Design review of a minibinder against the cohesin loading complex subunit SCC4 homolog

Target sequence: MMAAGTEAPDSWYLALLGFAEHFRTSSPPKIRLCVHCLQAVFQFKPPQRVEARTHLQLGSVLYHHTKNSELARTHLEKATLTHDSFLSF

Starting binder, an 81-residue miniprotein: QSLSRATLYRMIERWEIIGQNAKKAVRRVIAKDDGFDEEDDDDDDDDEEREARIAEYYEDMEEAMQAYIREQMERIIEAAQ

A model of the two together, with the target as the first chain:
């Protein structure tokens, strides 16, 4: 865990999103690592917009690249709930 | 917007630090999923397979980090043109 004031949290989750895209677009795709990178975003307590985006990306990757459609649905539902909470004022 | 060699090296160093922290965060996720962290770190005869899997993860994460750094460098060069 990095000490406070070391660097902005936004930089870390942007790097994680870049790692995830790298693994998703590899030949062959490394989907398990892609999912792990996306899951790691939550360790930085992301803003609600980033949290919702990450859930959406996780759901999409799991839906398109695995047979675990129940886990994919869970993340898609969390993305919707996170968005609705943000939009409710 | 002159991009000096010293400024570029400082930016690369910063991106490497950010990438290493992100890599560590991913390892924590993998350890919880695969039980790497559950091992009391007792060294037994089955460690060769475990070490090989860990090394593979580090190699894959290093590739991702180098791609990330390369993408940041490309963005800076493009913005300077």
């Amino acid at each position: 865990m990095m000490a406070a004031g070391t660097e902005a949290p936004d930089s870390w989750y942007l790097a994680l999103l870049g790692f995830a895209e790298h693994f998703r677009t590899s030949s062959p795709p490394k989907i398990r690592l892609c999912v792990h990178c996306l899951q790691a975003v939550f360790q930085f307590k992301p803003p609600q917009r980033v949290e919702a985006r990450t859930h959406l990306q996780l759901g999409s990757v799991l839906y398109h690249h695995t047979k675990n459609s129940e886990l994919a649905r869970t993340h898609l539902e969390k993305a919707t709930l996170t968005h609705d909470s943000f939009l409710s004022f | 917007q002159s991009l000096s060699r010293a400024t570029l090296y400082r930016m690369i160093e910063r991106w490497e630090i950010i990438g290493q922290n992100a890599k560590k965060a991913v390892r924590r996720v993998i350890a919880k999923d695969d039980g790497f962290d559950e091992e009391d770190d007792d060294d037994d005869d089955d460690d060769e397979e475990r070490e090989a899997r860990i090394a593979e993860y580090y190699e894959d994460m290093e590739e991702a980090m180098q791609a990330y750094i390369r993408e940041q460098m490309e963005r800076i060069i493009e913005a300077a043109q």

Every structure and every effect on binding described here is a computational prediction, plausible but not measured.

When V29D is introduced into the starting design in round 1, predicted binding is greatly weakened. Val29, in the binder's first helix, rests against the target's His36, Gln39 and Ala40. The variant cannot be placed reliably, perhaps because aspartate forces a charge into a partly buried spot. The starting design remains the incumbent.

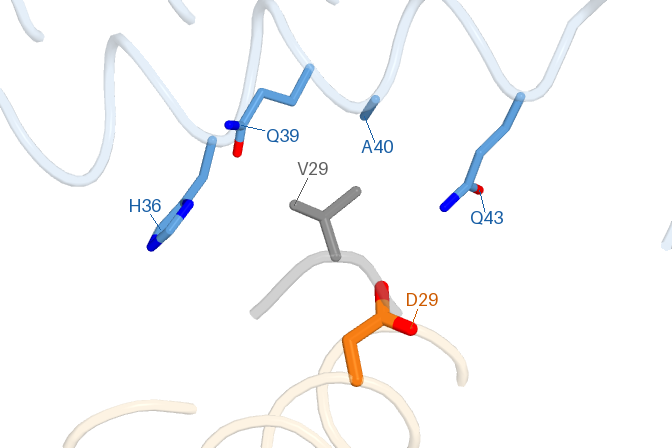
V29D, overlaid on the earlier pose near target His36, Gln39 and Ala40, with the old side chain gray, the new one orange and target residues blue. Only one of the repeated predictions is pictured each time, with dashes for its possible hydrogen bonds; the discussion ignores those that don't recur across predictions.

In round 2, A67L renders the binder less potent in the prediction. Alanine and leucine at this second-helix position both touch the target's His22, and the binder's Phe36 gains contact with target Arg32. These contacts do not explain the decline, and Ala67 stays.

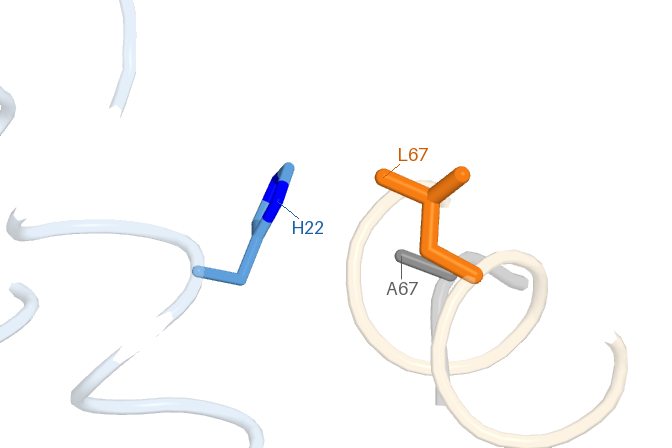
A67L beside target His22.

Applied in round 3, N21L is predicted to be highly detrimental to binding. Asn21, in the first helix, lies against the target's Trp12. Leucine would seem a reasonable partner for that ring, yet the variant has no dependable pose to show what goes wrong. The change is dropped.

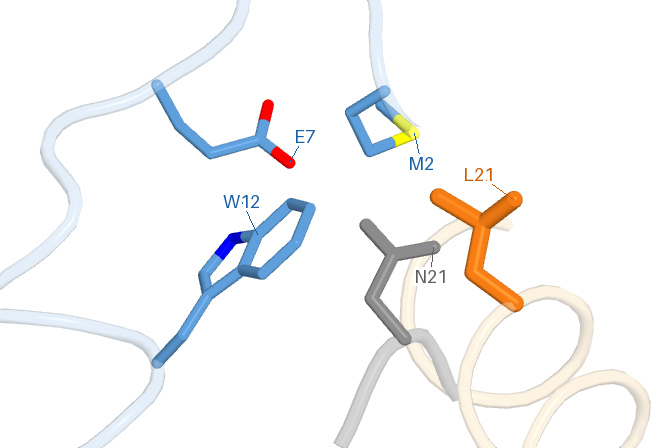
N21L, overlaid on the earlier pose near target Met2, Glu7 and Trp12.

When D33Y enters the incumbent in round 4, modelled binding falls sharply. Asp33, in the loop between the binder's helices, forms a salt bridge with target Arg32 and touches His36. Tyrosine removes the charge and adds bulk, either of which could be why the variant's placement becomes uncertain. Asp33 is kept.

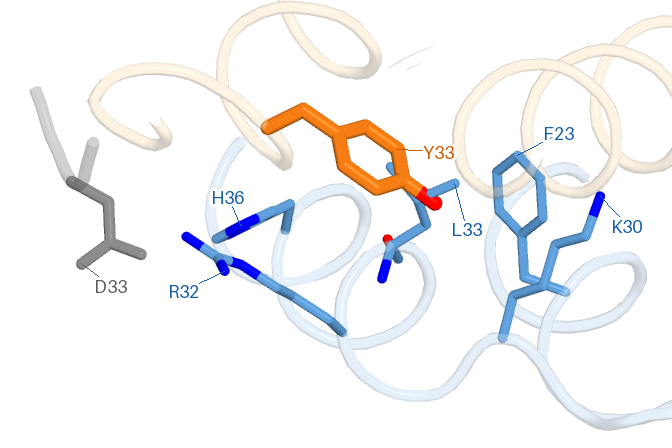
D33Y, overlaid on the earlier pose near target Arg32, Leu33 and His36.

Round 5 combines A25Y, V29N and D60I, which render the binder far less potent in the prediction. The binder's Ala25 meets target Phe44, Val29 sits by His36, Gln39 and Ala40, and Asp60 in the second helix pairs with Lys30. Crowding, added polarity and a lost salt bridge are all possible causes, but no reliable pose emerges and the changes cannot be separated. None is retained.

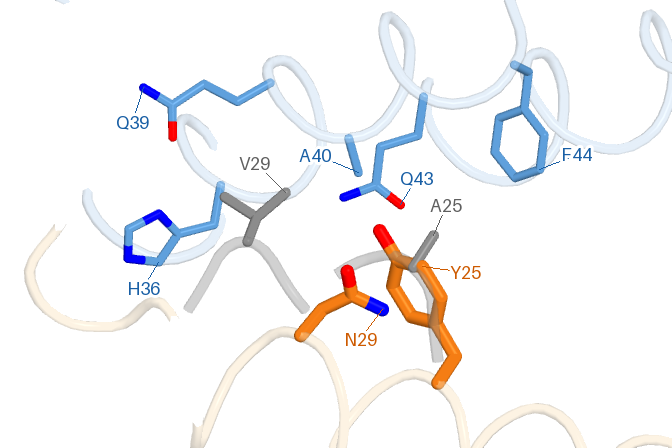
A25Y and V29N, overlaid on the earlier pose near target His36, Gln39, Ala40 and Phe44.

Applied together in round 6, I18N, G19M and Y68M are predicted to be detrimental. In the incumbent, Ile18 contacts target Ser11 and Trp12, Gly19 grazes Phe19, and Tyr68 covers Ala15 and Phe19. The variant's position is uncertain. Trading away both a hydrophobic side chain and an aromatic ring may weaken this largely nonpolar patch, and the set is discarded.

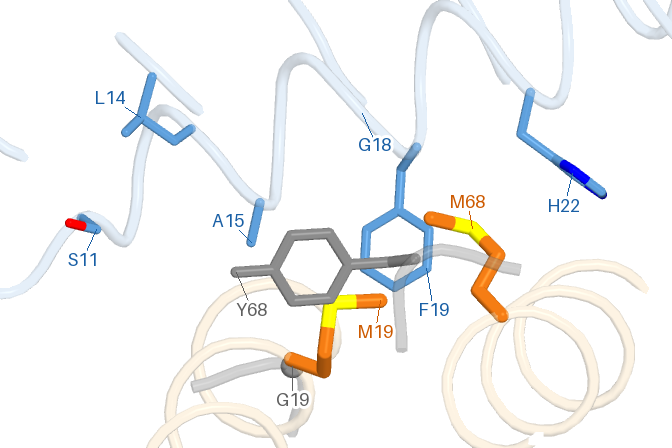
Y68M and G19M near target Ala15, Gly18, Phe19 and His22.

When M65A is introduced in round 7, expected binding is much weaker. Met65 reaches from the binder's second helix to target Phe19, and the variant has no trustworthy pose. Alanine is probably too short to cover the ring, so methionine stays.

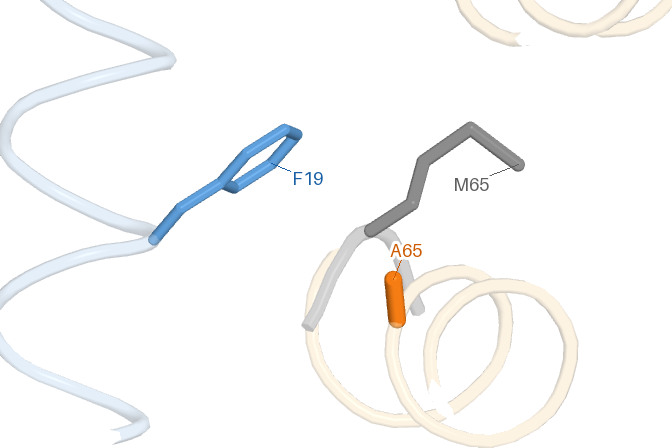
M65A, overlaid on the earlier pose beside target Phe19.

In round 8, I30L, Y57Q and Y68F make the binder much less potent in the model. Its Ile30 normally touches target His36, Tyr57 touches Leu33, and Tyr68 touches Ala15 and Phe19. Losing the ring at position 57 is the biggest chemical difference, but the variant cannot be located with confidence and no single change can be blamed. The incumbent stands.

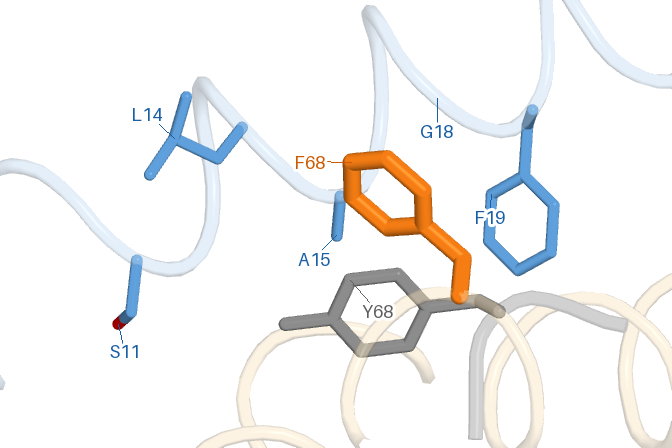
Y68F near target Ala15, Gly18 and Phe19.

Round 9 applies I18V, D60K and A64Q, a set predicted to be strongly detrimental and left without a reliable pose. Valine shortens the side chain facing target Trp12. Lysine puts a positive charge where Asp60 pairs with target Lys30, and glutamine needs more room than Ala64 takes among target Phe19, His22 and Phe23. Any of these might contribute, and all are dropped.

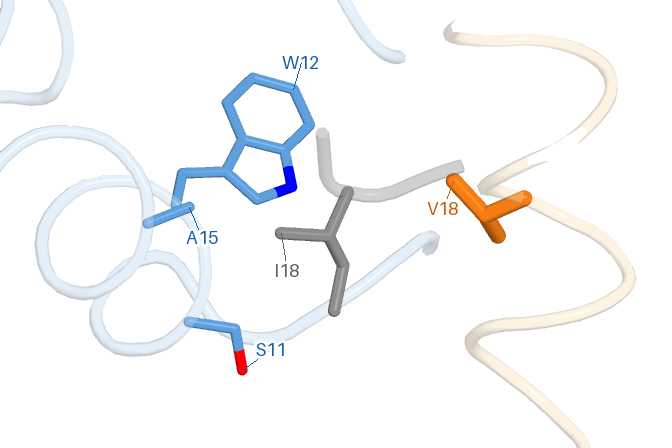
I18V, overlaid on the earlier pose near target Ser11, Trp12 and Ala15.

When A25V is tried in round 10, predicted binding is weakened. The binder's Ala25 lies against target Phe44, and the valine variant's placement is doubtful. Together with the set containing tyrosine here, this suggests little spare room, although valine also suits a helix less well. Alanine is kept.

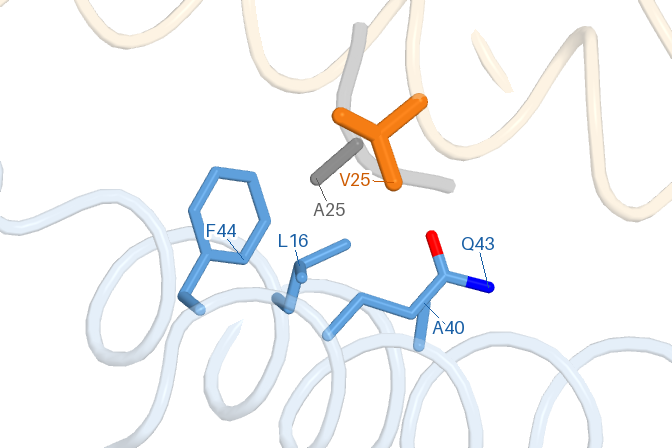
A25V near target Leu16, Ala40, Gln43 and Phe44.

In round 11, A22L, D37R and E38L render the binder more potent in the prediction. Where Ala22 in the first helix touches target Leu16 and Phe19, leucine also reaches Trp12, Ala15 and Phe44, apparently filling a hydrophobic hollow. The two loop changes remove negative charge, with no steady target contact before or after. The pose shifts, and the binder's Asp33 gains a hydrogen bond to target His36, while Tyr57 gains one to the Leu33 backbone. Leu22 is the most visible explanation, but it is not tested alone. All three changes go into the new incumbent.

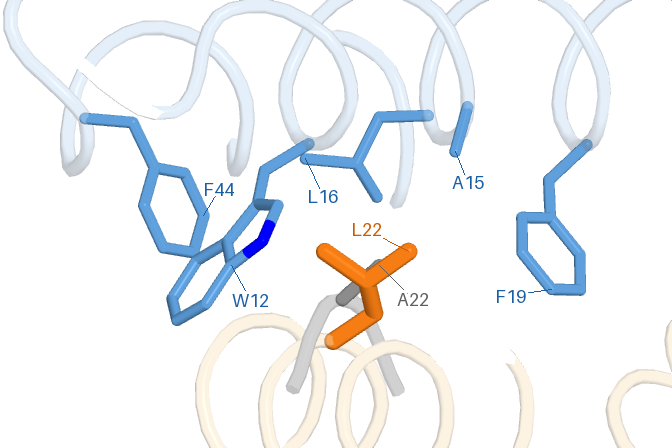
A22L among target Trp12, Ala15, Leu16, Phe19 and Phe44.

Applied to this incumbent in round 12, D46S, Y57E and Y68F are predicted to be detrimental. Loop position 46 has no lasting target contact either way. Glu57 forms a salt bridge with target Arg32 but lacks tyrosine's hydrogen bond to the Leu33 backbone. Phe68 keeps target Phe19 and gives up Gly18 and His22. The pose moves, and the new charge pair seems not to offset the losses, so the set is rejected.

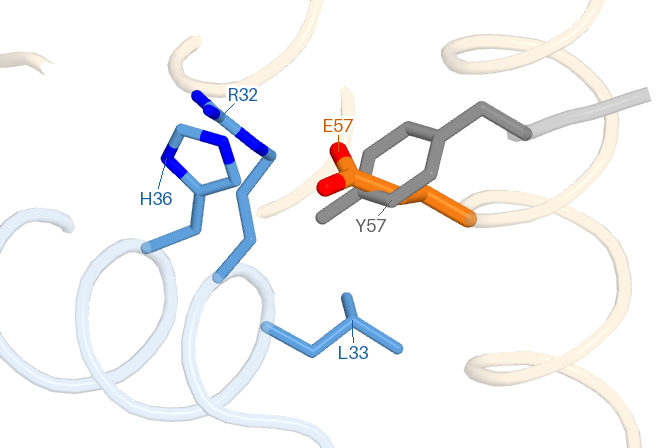
Y57E near target Arg32, Leu33 and His36.

When M61L is introduced in round 13, modelled binding is greatly weakened. Met61, in the second helix, contacts target Leu33, whereas leucine meets Phe23 in a shifted pose. The binder's Ala64, Met65 and Ile69 lose target Lys30, Phe23 and Phe19, respectively. Methionine's flexible, unbranched chain may be what lets this helix sit well, and it stays.

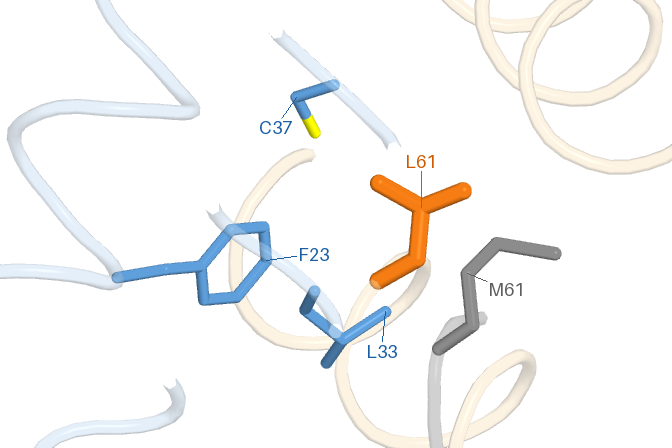
M61L near target Phe23, Leu33 and Cys37.

In round 14, D41E renders the binder far more potent in the prediction. Asp41 in the loop has no steady partner, while glutamate, longer by a methylene, forms a salt bridge with target Arg32. The binder's Phe36 gains a backbone hydrogen bond to that arginine and contact with Val35, and Asp34 bonds to target Gln39. The extra reach appears to anchor the loop, outweighing hydrogen bonds lost by the binder's Asp33 and Tyr57. This variant becomes the incumbent.

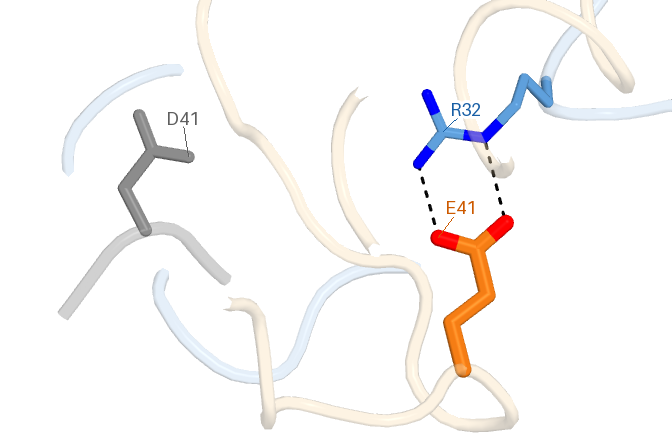
D41E beside target Arg32, with the previous binder overlaid on the variant's pose.

Applied in round 15, E13R, V29S and Y68W are predicted to be highly detrimental. Binder position 13 makes no steady contact with either residue. Ser29 hydrogen bonds to target His36 and Gln39 but loses valine's contact with Ala40, and Trp68 exchanges target His22 for Ala15 as the pose shifts. The result fits a preference for a nonpolar residue at 29 without isolating it. The incumbent is unchanged.

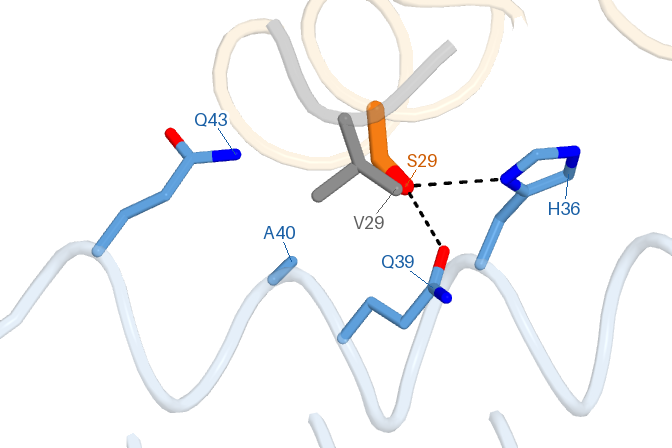
V29S near target His36, Gln39 and Ala40.

When N21R is introduced in round 16, predicted binding is essentially unchanged. Arginine keeps asparagine's contact with target Trp12 and extends to Phe44, to no clear benefit. The position may prefer a polar end group, although leucine was tried on an earlier design. Asn21 remains.

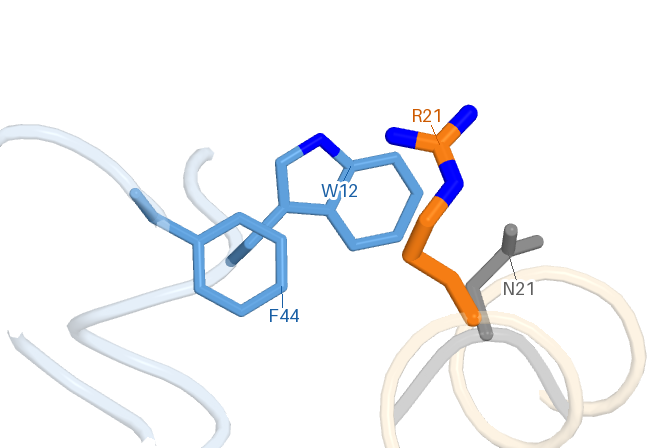
N21R beside target Trp12 and Phe44.

In round 17, R14I, D43N and I69K leave the binder far less potent in the model. Arg14 only brushes target Ser11, but the loop's Asp43 forms a salt bridge with Lys67, and Ile69 in the second helix contacts Phe19. None of the replacements holds a steady contact, and the binder's Leu22 also loses target Ala15 and Phe19. Both the lost charge pair and the thinner hydrophobic cover could matter, and the set is dropped.

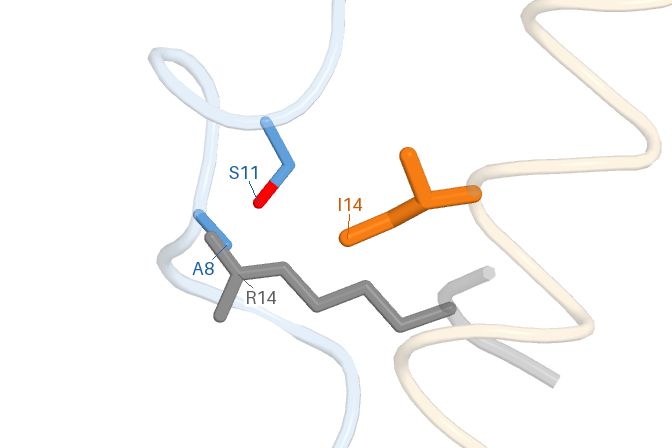
R14I near target Ala8 and Ser11, with the previous binder overlaid on the variant's pose.

Applied to the current incumbent in round 18, V29D is again predicted to be strongly detrimental. Val29 still rests on target His36, Gln39 and Ala40, and aspartate again leaves the placement unresolved. The changes adopted elsewhere do not seem to make room for a charge here, so valine stays.

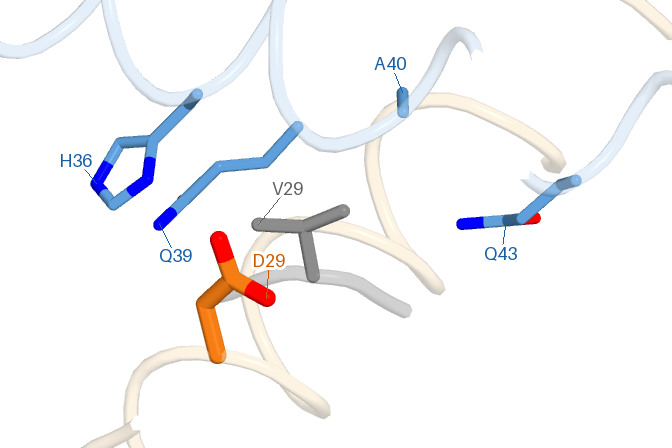
V29D, overlaid on the incumbent's pose near target His36, Gln39 and Ala40.

When V26N, R37I and M61F are introduced in round 19, expected binding drops steeply. The binder's Val26 contacts target Cys37, Arg37 skims Arg32 and the stretch from His65 to Lys67, and Met61 contacts Leu33. No dependable pose results. A polar group at 26 or a rigid ring at 61 could disturb the fit, but neither is isolated, and the incumbent stands.

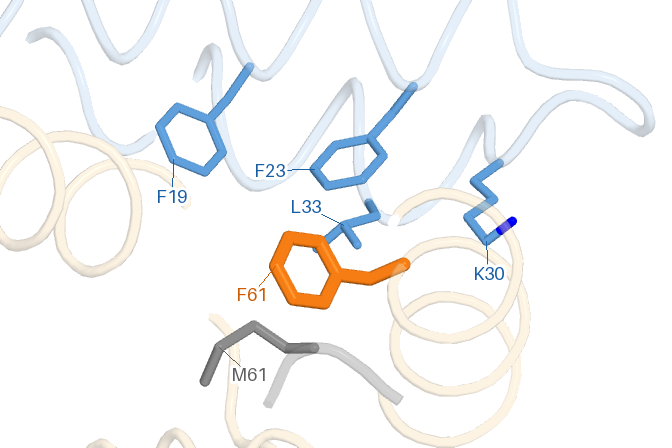
M61F, overlaid on the earlier pose near target Phe19, Phe23, Lys30 and Leu33.

The best design overall comes from round 14 and carries A22L, D37R, E38L and D41E. It is predicted to bind far better than the start, with a confidently modelled interface.

Final sequence: QSLSRATLYRMIERWEIIGQNLKKAVRRVIAKDDGFRLEDEDDDDDDEEREARIAEYYEDMEEAMQAYIREQMERIIEAAQ

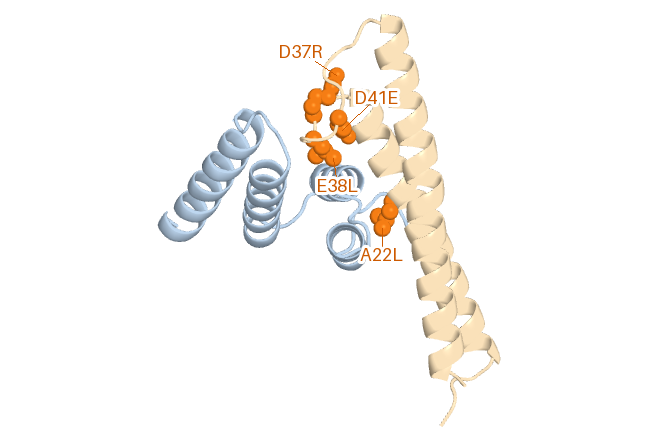
The final complex, with the target pale blue, the binder pale orange and the side chains that differ from the start as orange spheres.

The predictions favor two helices that cover this target's hydrophobic face. On the binder's first helix, that means leucine at 22 among target Trp12, Leu16, Phe19 and Phe44, a small residue at 25, and nonpolar valine at 29 against His36 and Ala40. On the second, it means methionines at 61 and 65, by target Leu33 and Phe19, with alanine at 67. The binder's Ile18, Val26, Tyr57, Ala64, Tyr68 and Ile69 also line the interface, though they were changed only in combinations.

In the binder's loop, the predictions favor acidic side chains that reach the target's basic ones, most clearly Glu41 to Arg32 and less certainly Asp43 to Lys67. The loop's Phe36 and Leu38 add nonpolar contact around target Val35 and Ile31. The predictions argue against charge and probably other polar groups at binder position 29, added bulk at 25 or 67, leucine at 21 or 61, tyrosine at 33, and shortening Met65. An added contact or hydrogen bond is not enough by itself, since several variants gain one with no improvement in predicted binding.